# Shaping an antibody against a Chryseobacterium cyclic nucleotide-binding domain-containing protein

Target sequence: MISETYLRSYGAIEKNYKKASLIFSVGSLQENYYQIIEGIVKLSFSGLDERDKTFKLLRKGECISLYSIFVEMPLLHNALTITDCSIMIMSKKCFFKMIM

Starting antibody Fv, with heavy chain (HC) and light chain (LC) each numbered sequentially: VH: QVQLVQSGAEVKKPGASVKVSCKASGYNITYYPINWMRQAPGQGLEWMGWIIRLVDYTTYADKFQGRVTFTLDTSISTAYMELSRLRSDDTAVYYCARANDYYFHFNGYWGQGTLVTVSS VL: DVVMTQSPLSLPVTLGQPASISCRSSQSFVLKFIPTPFHWYLQKPGQSPQLLIYLVSNRFSGVPDRFSGSGSGTDFTLKISRVEAEDVGVYYCMQVMKLPATFGQGTKLEIK

Backbone model:
Amino acid sequence: MISETYLRSYGAIEKNYKKASLIFSVGSLQENYYQIIEGIVKLSFSGLDERDKTFKLLRKGECISLYSIFVEMPLLHNALTITDCSIMIMSKKCFFKMIM
Amino acid sequence: QVQLVQSGAEVKKPGASVKVSCKASGYNITYYPINWMRQAPGQGLEWMGWIIRLVDYTTYADKFQGRVTFTLDTSISTAYMELSRLRSDDTAVYYCARANDYYFHFNGYWGQGTLVTVSS
Amino acid sequence: DVVMTQSPLSLPVTLGQPASISCRSSQSFVLKFIPTPFHWYLQKPGQSPQLLIYLVSNRFSGVPDRFSGSGSGTDFTLKISRVEAEDVGVYYCMQVMKLPATFGQGTKLEIK
């Protein structure tokens, strides 16, 4: 978990999501770093109108799809909020500046 | 339980092609990357690339680009690796492996290996 | 390509004693705040490789706690606190920091 103060110093912003919001969808390109400040996010294989197979649940302090940024591949899962969530979002460019 | 079962050993002449199969059970082959590796006799492991059916994404290591093709037949839950214009230094055991999830690119499930011998 | 260099290449160990294997990358990947995509595999005699350690220090499911991993930057280490007969085989480090993914040349662990 990277401190919120440190993330903000590199240009991260906090975004609020209502329960059952889609953060990203399968097949899209990952352009942001995501870190959960509060709430629960699920990763799943299917879209909103089909039976979901939950792959993973992510909680406060966890990153969403962290290592896919390095290989620049399409996202393999949907990310959907299970609760109201607060999520720190940082552009890929700023993220690489921060970790290098 | 996840299982990967590969086709049997093959003997080929230089210039031929080989197609190794990898039949998956215990999960849906569409959703997880399949990696291919090889290991020449008495040598270490070499990554050949990977394929992800869900998003139609394939990467080949540069060394094999133009000679290797990865495919899937989801109706029979089987992945294939085809290597063309075989040379004697392509003699190796070929492995398929499934990534544990797409985050970390590590392989927790491996096939038993397929020996391909290329001799003149 | 990133070259992974293992040391030693041959490691005879007395049963019950500790063992240590090092792996050095040709490129430095000092990643702040996040684990390096660096893994360890064991290939027992006549078997396929099996995952031991992922992301430098995490044991894969079913791996005994006598196995541990550490390291950062260019230098990574696998330790076995007390070698058992079932630990015999060839150990490989692997990086997936830059494609193509590359393995070390292997360390053959034997009971002397």

All structures and binding effects here are computed rather than measured.

## The HC loops and target F45, M73 and L76

Round 1. Would HC Y to G at position 31, W to R at position 50 and I to F at position 52 be worth keeping?

Prediction: No, binding declines. In the starting design, HC Y31 rests on target F45, HC I52 meets target M73 and L76, and HC W50 grazes target M73. The variant has no reliable modelled pose, but removing a ring and bringing charge near this hydrophobic surface are plausible costs.

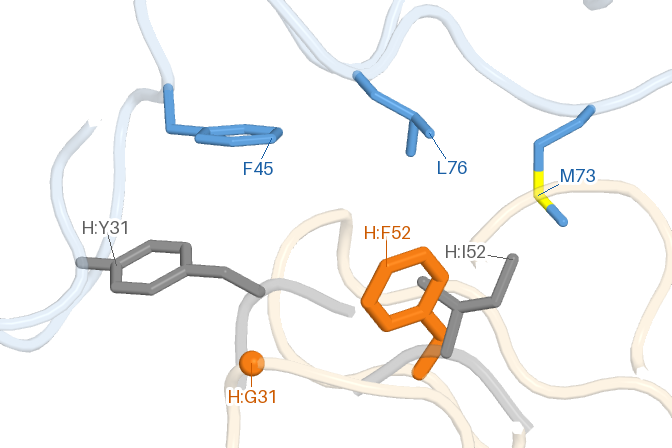
HC I to F at position 52 and Y to G at position 31, old side chains gray and new ones orange, with target F45, M73 and L76 in blue. In every panel, a dashed line is a polar contact in that particular model; some don't hold up in repeat predictions, and the text doesn't count them.

Round 2. Are HC L to E at position 54, Y to F at position 102 and Y to E at position 103 harmful or helpful to the complex?

Prediction: Very harmful. HC L54 lies against target V26 and L76, while HC Y102 and Y103 only brush target H77 and Y67, respectively. The new contacts are uncertain, though a charged glutamate probably suits the leucine's nonpolar neighbours poorly.

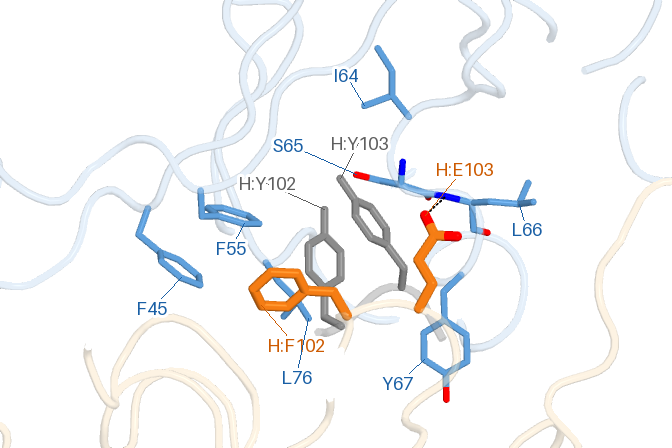
HC Y to F at position 102 and Y to E at position 103, with target F55, Y67 and L76.

Round 3. Suppose HC Y to F at position 31 and Y to D at position 57 are introduced. What happens to binding?

Prediction: It probably weakens sharply. HC Y31 contacts target F45, and HC Y57 covers target M73 and P74. No dependable pose emerges. Since phenylalanine preserves the ring at position 31, the short, charged aspartate is the likelier problem.

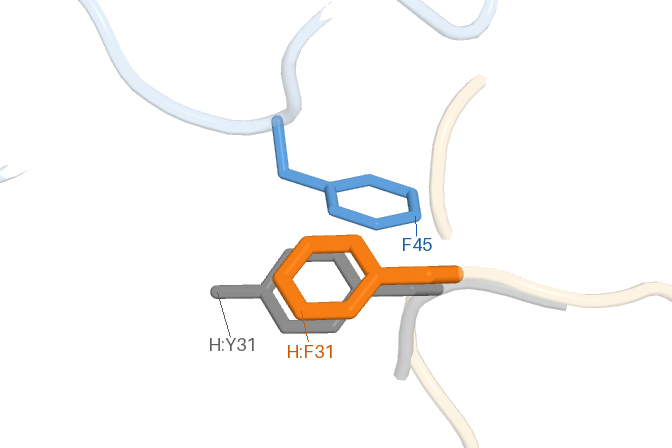
HC Y to F at position 31, overlaid on the working design's pose beside target F45.

Round 4. Do HC Y to I at position 31, HC Y to V at position 32 and LC K to I at position 32 improve binding?

Prediction: No, a regression. Both tyrosines lean on target F45, while LC K32 touches target I99 and shares a backbone hydrogen bond with it. The variant cannot be placed reliably, but smaller, branched side chains may cover target F45 less well than rings do.

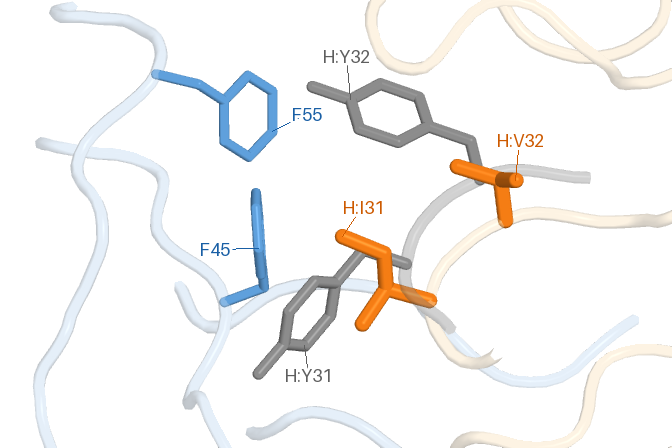
HC Y to I at position 31 and Y to V at position 32, with target F45 and F55.

## HC CDR3, LC CDR1 and the target helices

Round 5. With HC I to V at position 52 and H to F at position 105, is the complex more or less stable?

Prediction: About equally stable. HC V52 keeps the contacts with target M73 and L76, and HC F105 reaches beyond target Y67 to V71 and M73. New hydrogen bonds appear elsewhere, while HC D101 leaves target F55. The added contacts bring no clear predicted gain, so the starting sequence remains the working design.

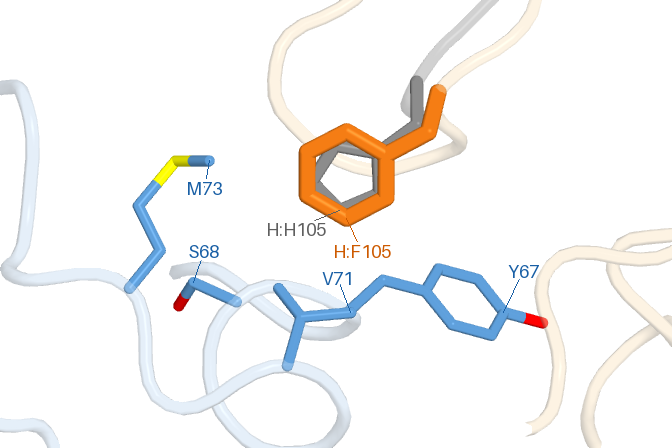
HC H to F at position 105, with target Y67, V71 and M73.

Round 6. Would HC V to M at position 55 and LC L to T at position 31 be worth adopting?

Prediction: No, binding declines steeply. HC V55 fits against target G27, P74 and L76, and LC L31 against target F70 and I99. With no trustworthy new pose, the cause is open: methionine may be too long, or threonine too small and polar.

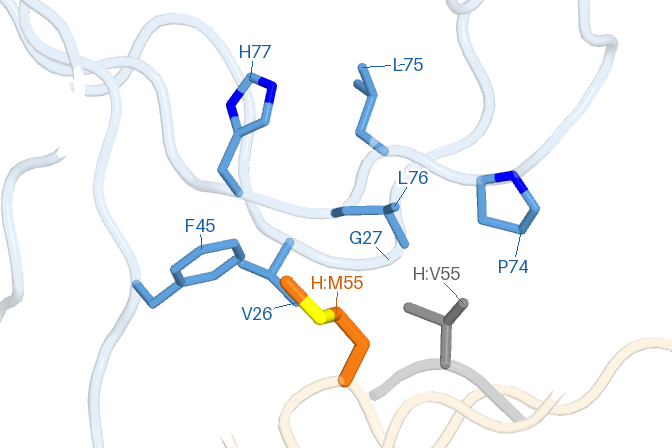
HC V to M at position 55, with target G27, P74 and L76.

Round 7. Do HC Y to F at position 103 and LC I to R at position 34 help or harm the complex?

Prediction: They harm it greatly. HC Y103 only skims target Y67, whereas LC I34 nestles against target L66 and F70. The variant's placement is unresolved, but putting a charge on that hydrophobic helix seems costlier than removing a hydroxyl.

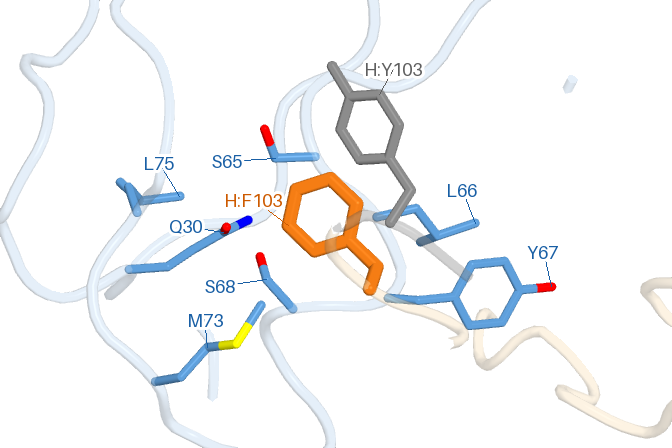
HC Y to F at position 103, overlaid on the working design's pose near target S65, L66 and Y67.

Round 8. Suppose the binder takes HC D to G at position 101 and LC K to Q at position 32. How does binding respond?

Prediction: Probably little change at all. HC G101 only grazes target F55, where aspartate sits closely. LC Q32 loses lysine's contact and backbone hydrogen bond with target I99, and LC I34 leaves target F70. HC Y102 gains target L43, which may offset these losses.

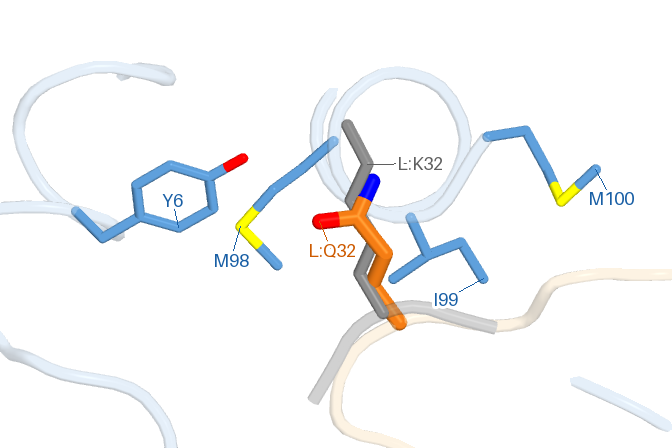
LC K to Q at position 32, with target Y6 and I99.

Round 9. Is the variant with HC Y to R at position 102 and LC K to R at position 32 an improvement?

Prediction: No, binding is worse. Beforehand, HC Y102 lightly touches target H77 and LC K32 holds target I99; afterwards, no pose is convincing. The LC mutation conserves charge, so exchanging the HC ring for a charged group may matter more.

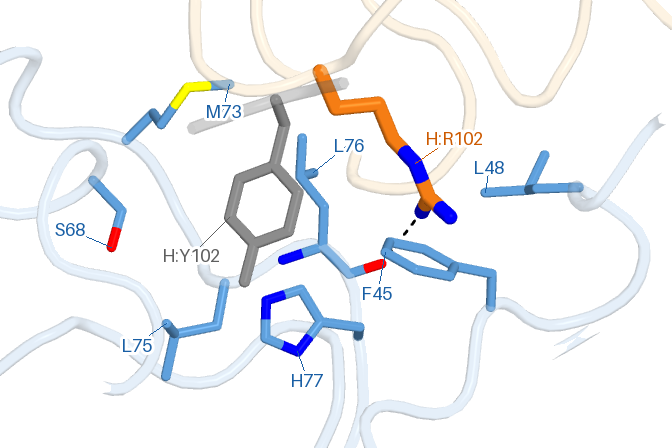
HC Y to R at position 102, with target F45, L76 and H77.

Round 10. If HC Y to Q at position 103 and LC T to S at position 36 go in, is the complex more or less stable?

Prediction: More stable. HC Q103 gives up tyrosine's faint contact with target Y67, and LC position 36 has no lasting target contact before or after. Elsewhere, LC L99 gains target V71 and HC D101 loses target F55. These contacts do not clearly explain the result. Both mutations enter the working design.

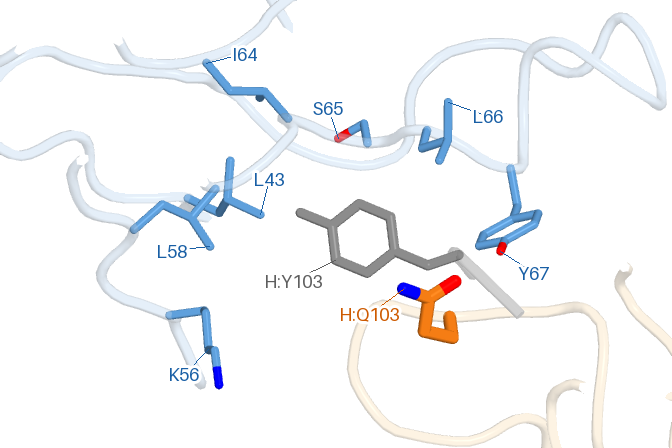
HC Y to Q at position 103, with target S65, L66 and Y67.

## Around HC CDR2 and the target's M73 loop

Round 11. Would HC Y to E at position 57 and LC L to F at position 31 be worth keeping?

Prediction: No, binding falls far below the working design's. HC Y57 lies across target M73 and P74, and LC L31 bridges target F70 and I99. No credible pose shows the replacements. As in round 3, an acid may substitute poorly for the tyrosine, although the bulkier LC ring could also interfere.

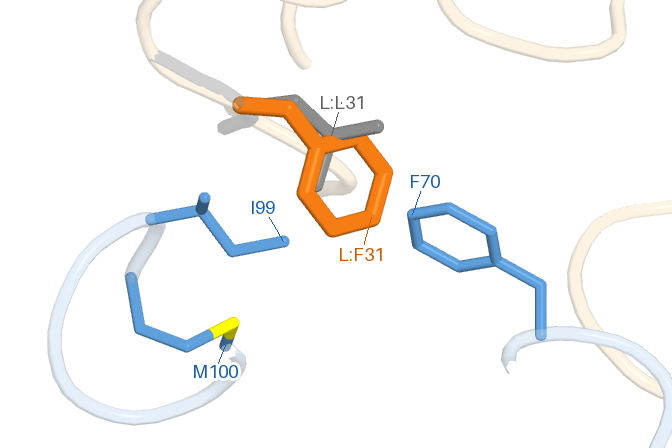
LC L to F at position 31, with target F70, I99 and M100.

Round 12. Are HC R to K at position 53 and H to F at position 105 harmful or helpful?

Prediction: Neither; roughly neutral. HC position 53 makes no persistent target contact with either side chain. HC F105 retains target Y67 and adds V71, again without an evident benefit.

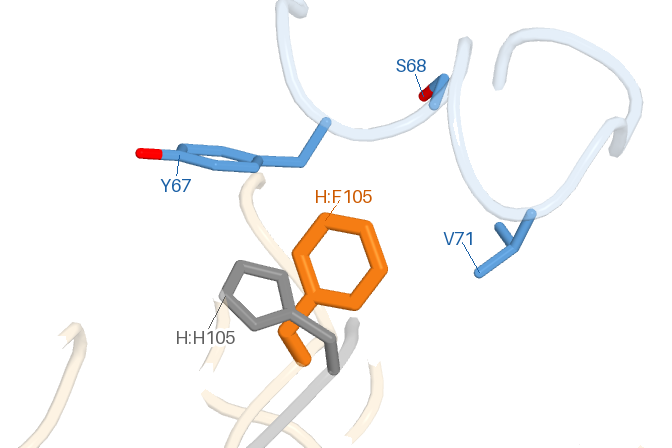
HC H to F at position 105, with target Y67, S68 and V71.

Round 13. Suppose HC L to K at position 54, Y to S at position 57 and Y to F at position 102 are introduced. What happens to binding?

Prediction: It probably weakens greatly. In the working design, HC L54 contacts target V26, F45 and L76, HC Y57 covers target M73 and P74, and HC Y102 meets target K56. The new arrangement is uncertain, but lysine and serine plausibly strip hydrophobic contact from HC CDR2.

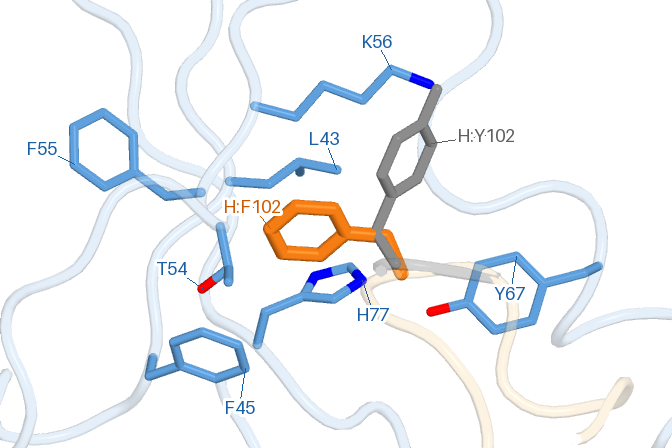
HC Y to F at position 102, with target L43, K56 and H77.

Round 14. Do HC L to Y at position 54 and F to N at position 104 represent an improvement?

Prediction: No; binding is neither better nor worse. HC Y54 keeps target V26 and F45, loses L76 and hydrogen-bonds to the backbone of target S46. HC N104 merely brushes target Y67, giving up phenylalanine's contacts with target S68, V71 and M73. Gains and losses may cancel.

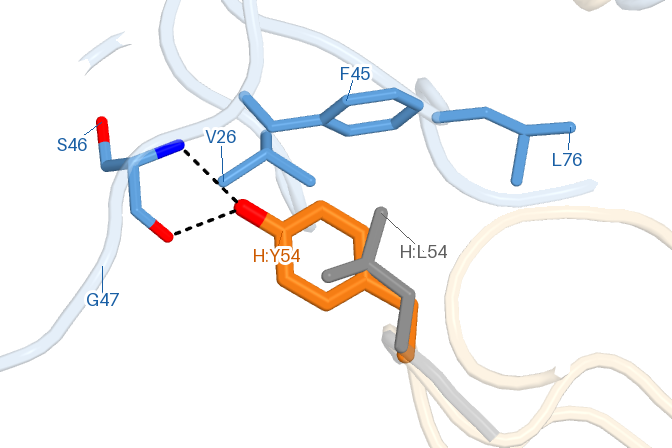
HC L to Y at position 54, with target V26, F45 and S46.

## The target surfaces around K56 and Y67

Round 15. With HC Y to F at position 102, HC F to I at position 106 and LC P to W at position 37, is the complex more or less stable?

Prediction: Much more stable. Where HC Y102 meets target K56, phenylalanine settles among target L43, T54, F55, K56 and H77, perhaps because it has no hydroxyl to bury. LC W37 extends proline's contact with target Y67 to L66 and F70, its broad ring plausibly suiting this helix. HC position 106 still lacks a steady target contact.

Nearby, LC F33 gains target M98 and LC I34 gains target F95, while LC P35 loses its backbone hydrogen bond to target Y67. No single mutation can take the credit, and all three join the working design.

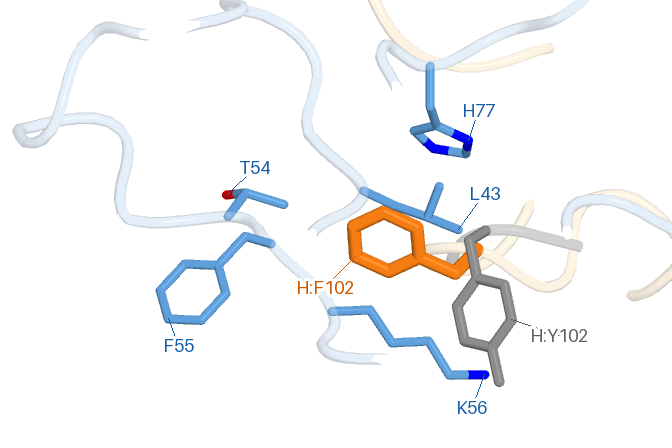
HC Y to F at position 102, with target L43, T54, F55, K56 and H77.

Round 16. Would HC I to V at position 52, HC H to F at position 105 and LC S to G at position 36 be worth adopting?

Prediction: No, binding declines sharply. HC V52 adds target M73 to L76, and HC F105 adds target V71 and M73 to Y67. However, HC F102 loses target L43, HC F104 loses target L76 and LC F33 loses target M98. LC position 36 has no steady target contact either way.

The HC pair is neutral in round 5, so glycine may be loosening LC CDR1. Alternatively, the pair may fit the changed working design less well.

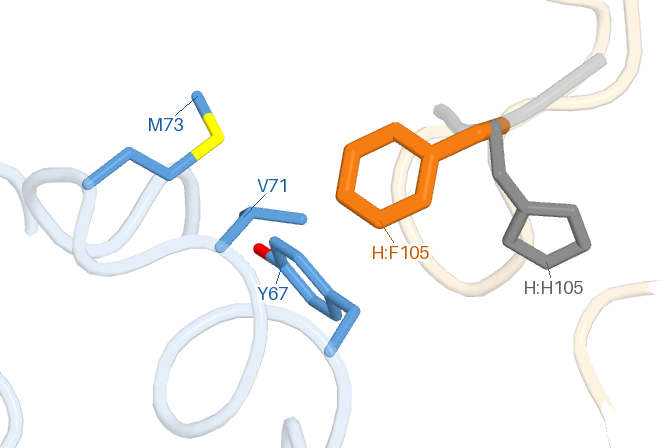
HC H to F at position 105, with target Y67, V71 and M73.

## The whole interface

The best design comes from round 15 and is predicted to bind far better than the start. It carries HC F102, Q103 and I106 with LC S36 and W37.

Final sequence: VH: QVQLVQSGAEVKKPGASVKVSCKASGYNITYYPINWMRQAPGQGLEWMGWIIRLVDYTTYADKFQGRVTFTLDTSISTAYMELSRLRSDDTAVYYCARANDFQFHINGYWGQGTLVTVSS VL: DVVMTQSPLSLPVTLGQPASISCRSSQSFVLKFIPSWFHWYLQKPGQSPQLLIYLVSNRFSGVPDRFSGSGSGTDFTLKISRVEAEDVGVYYCMQVMKLPATFGQGTKLEIK

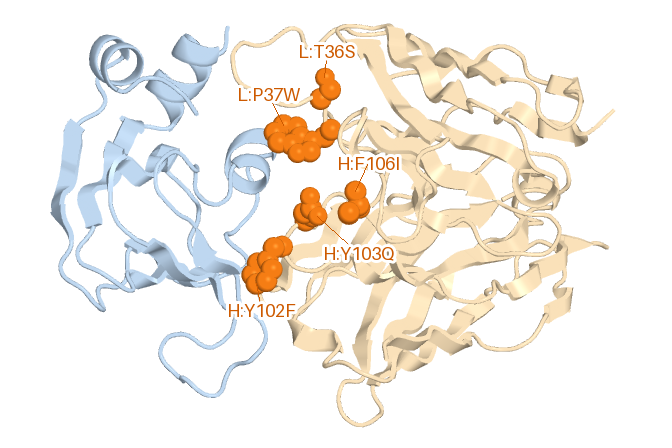
The final complex, with the target pale blue, the binder pale orange and side chains that differ from the start as orange spheres.

The predictions favor a largely hydrophobic binding surface, although mutations tested in groups leave individual preferences tentative. On the HC, that means rings at positions 31 and 32 against target F45, compact V55 and aromatic Y57 along target M73, P74 and L76, and leucine or possibly tyrosine at position 54 beside target V26. HC F102 suits the site between target L43 and H77.

On the LC, they favor nonpolar L31, F33 and I34 and a broad ring at position 37, together covering target Y6, L66, Y67, F70, F95, M98 and I99.

They argue against charge at HC positions 54, 57 and 102 or LC position 34, against removing the rings beside target F45, and possibly against glycine at LC position 36. Extra contact alone is not enough: HC F105 touches more of the target each time it is tried, yet no variant carrying it improves predicted binding.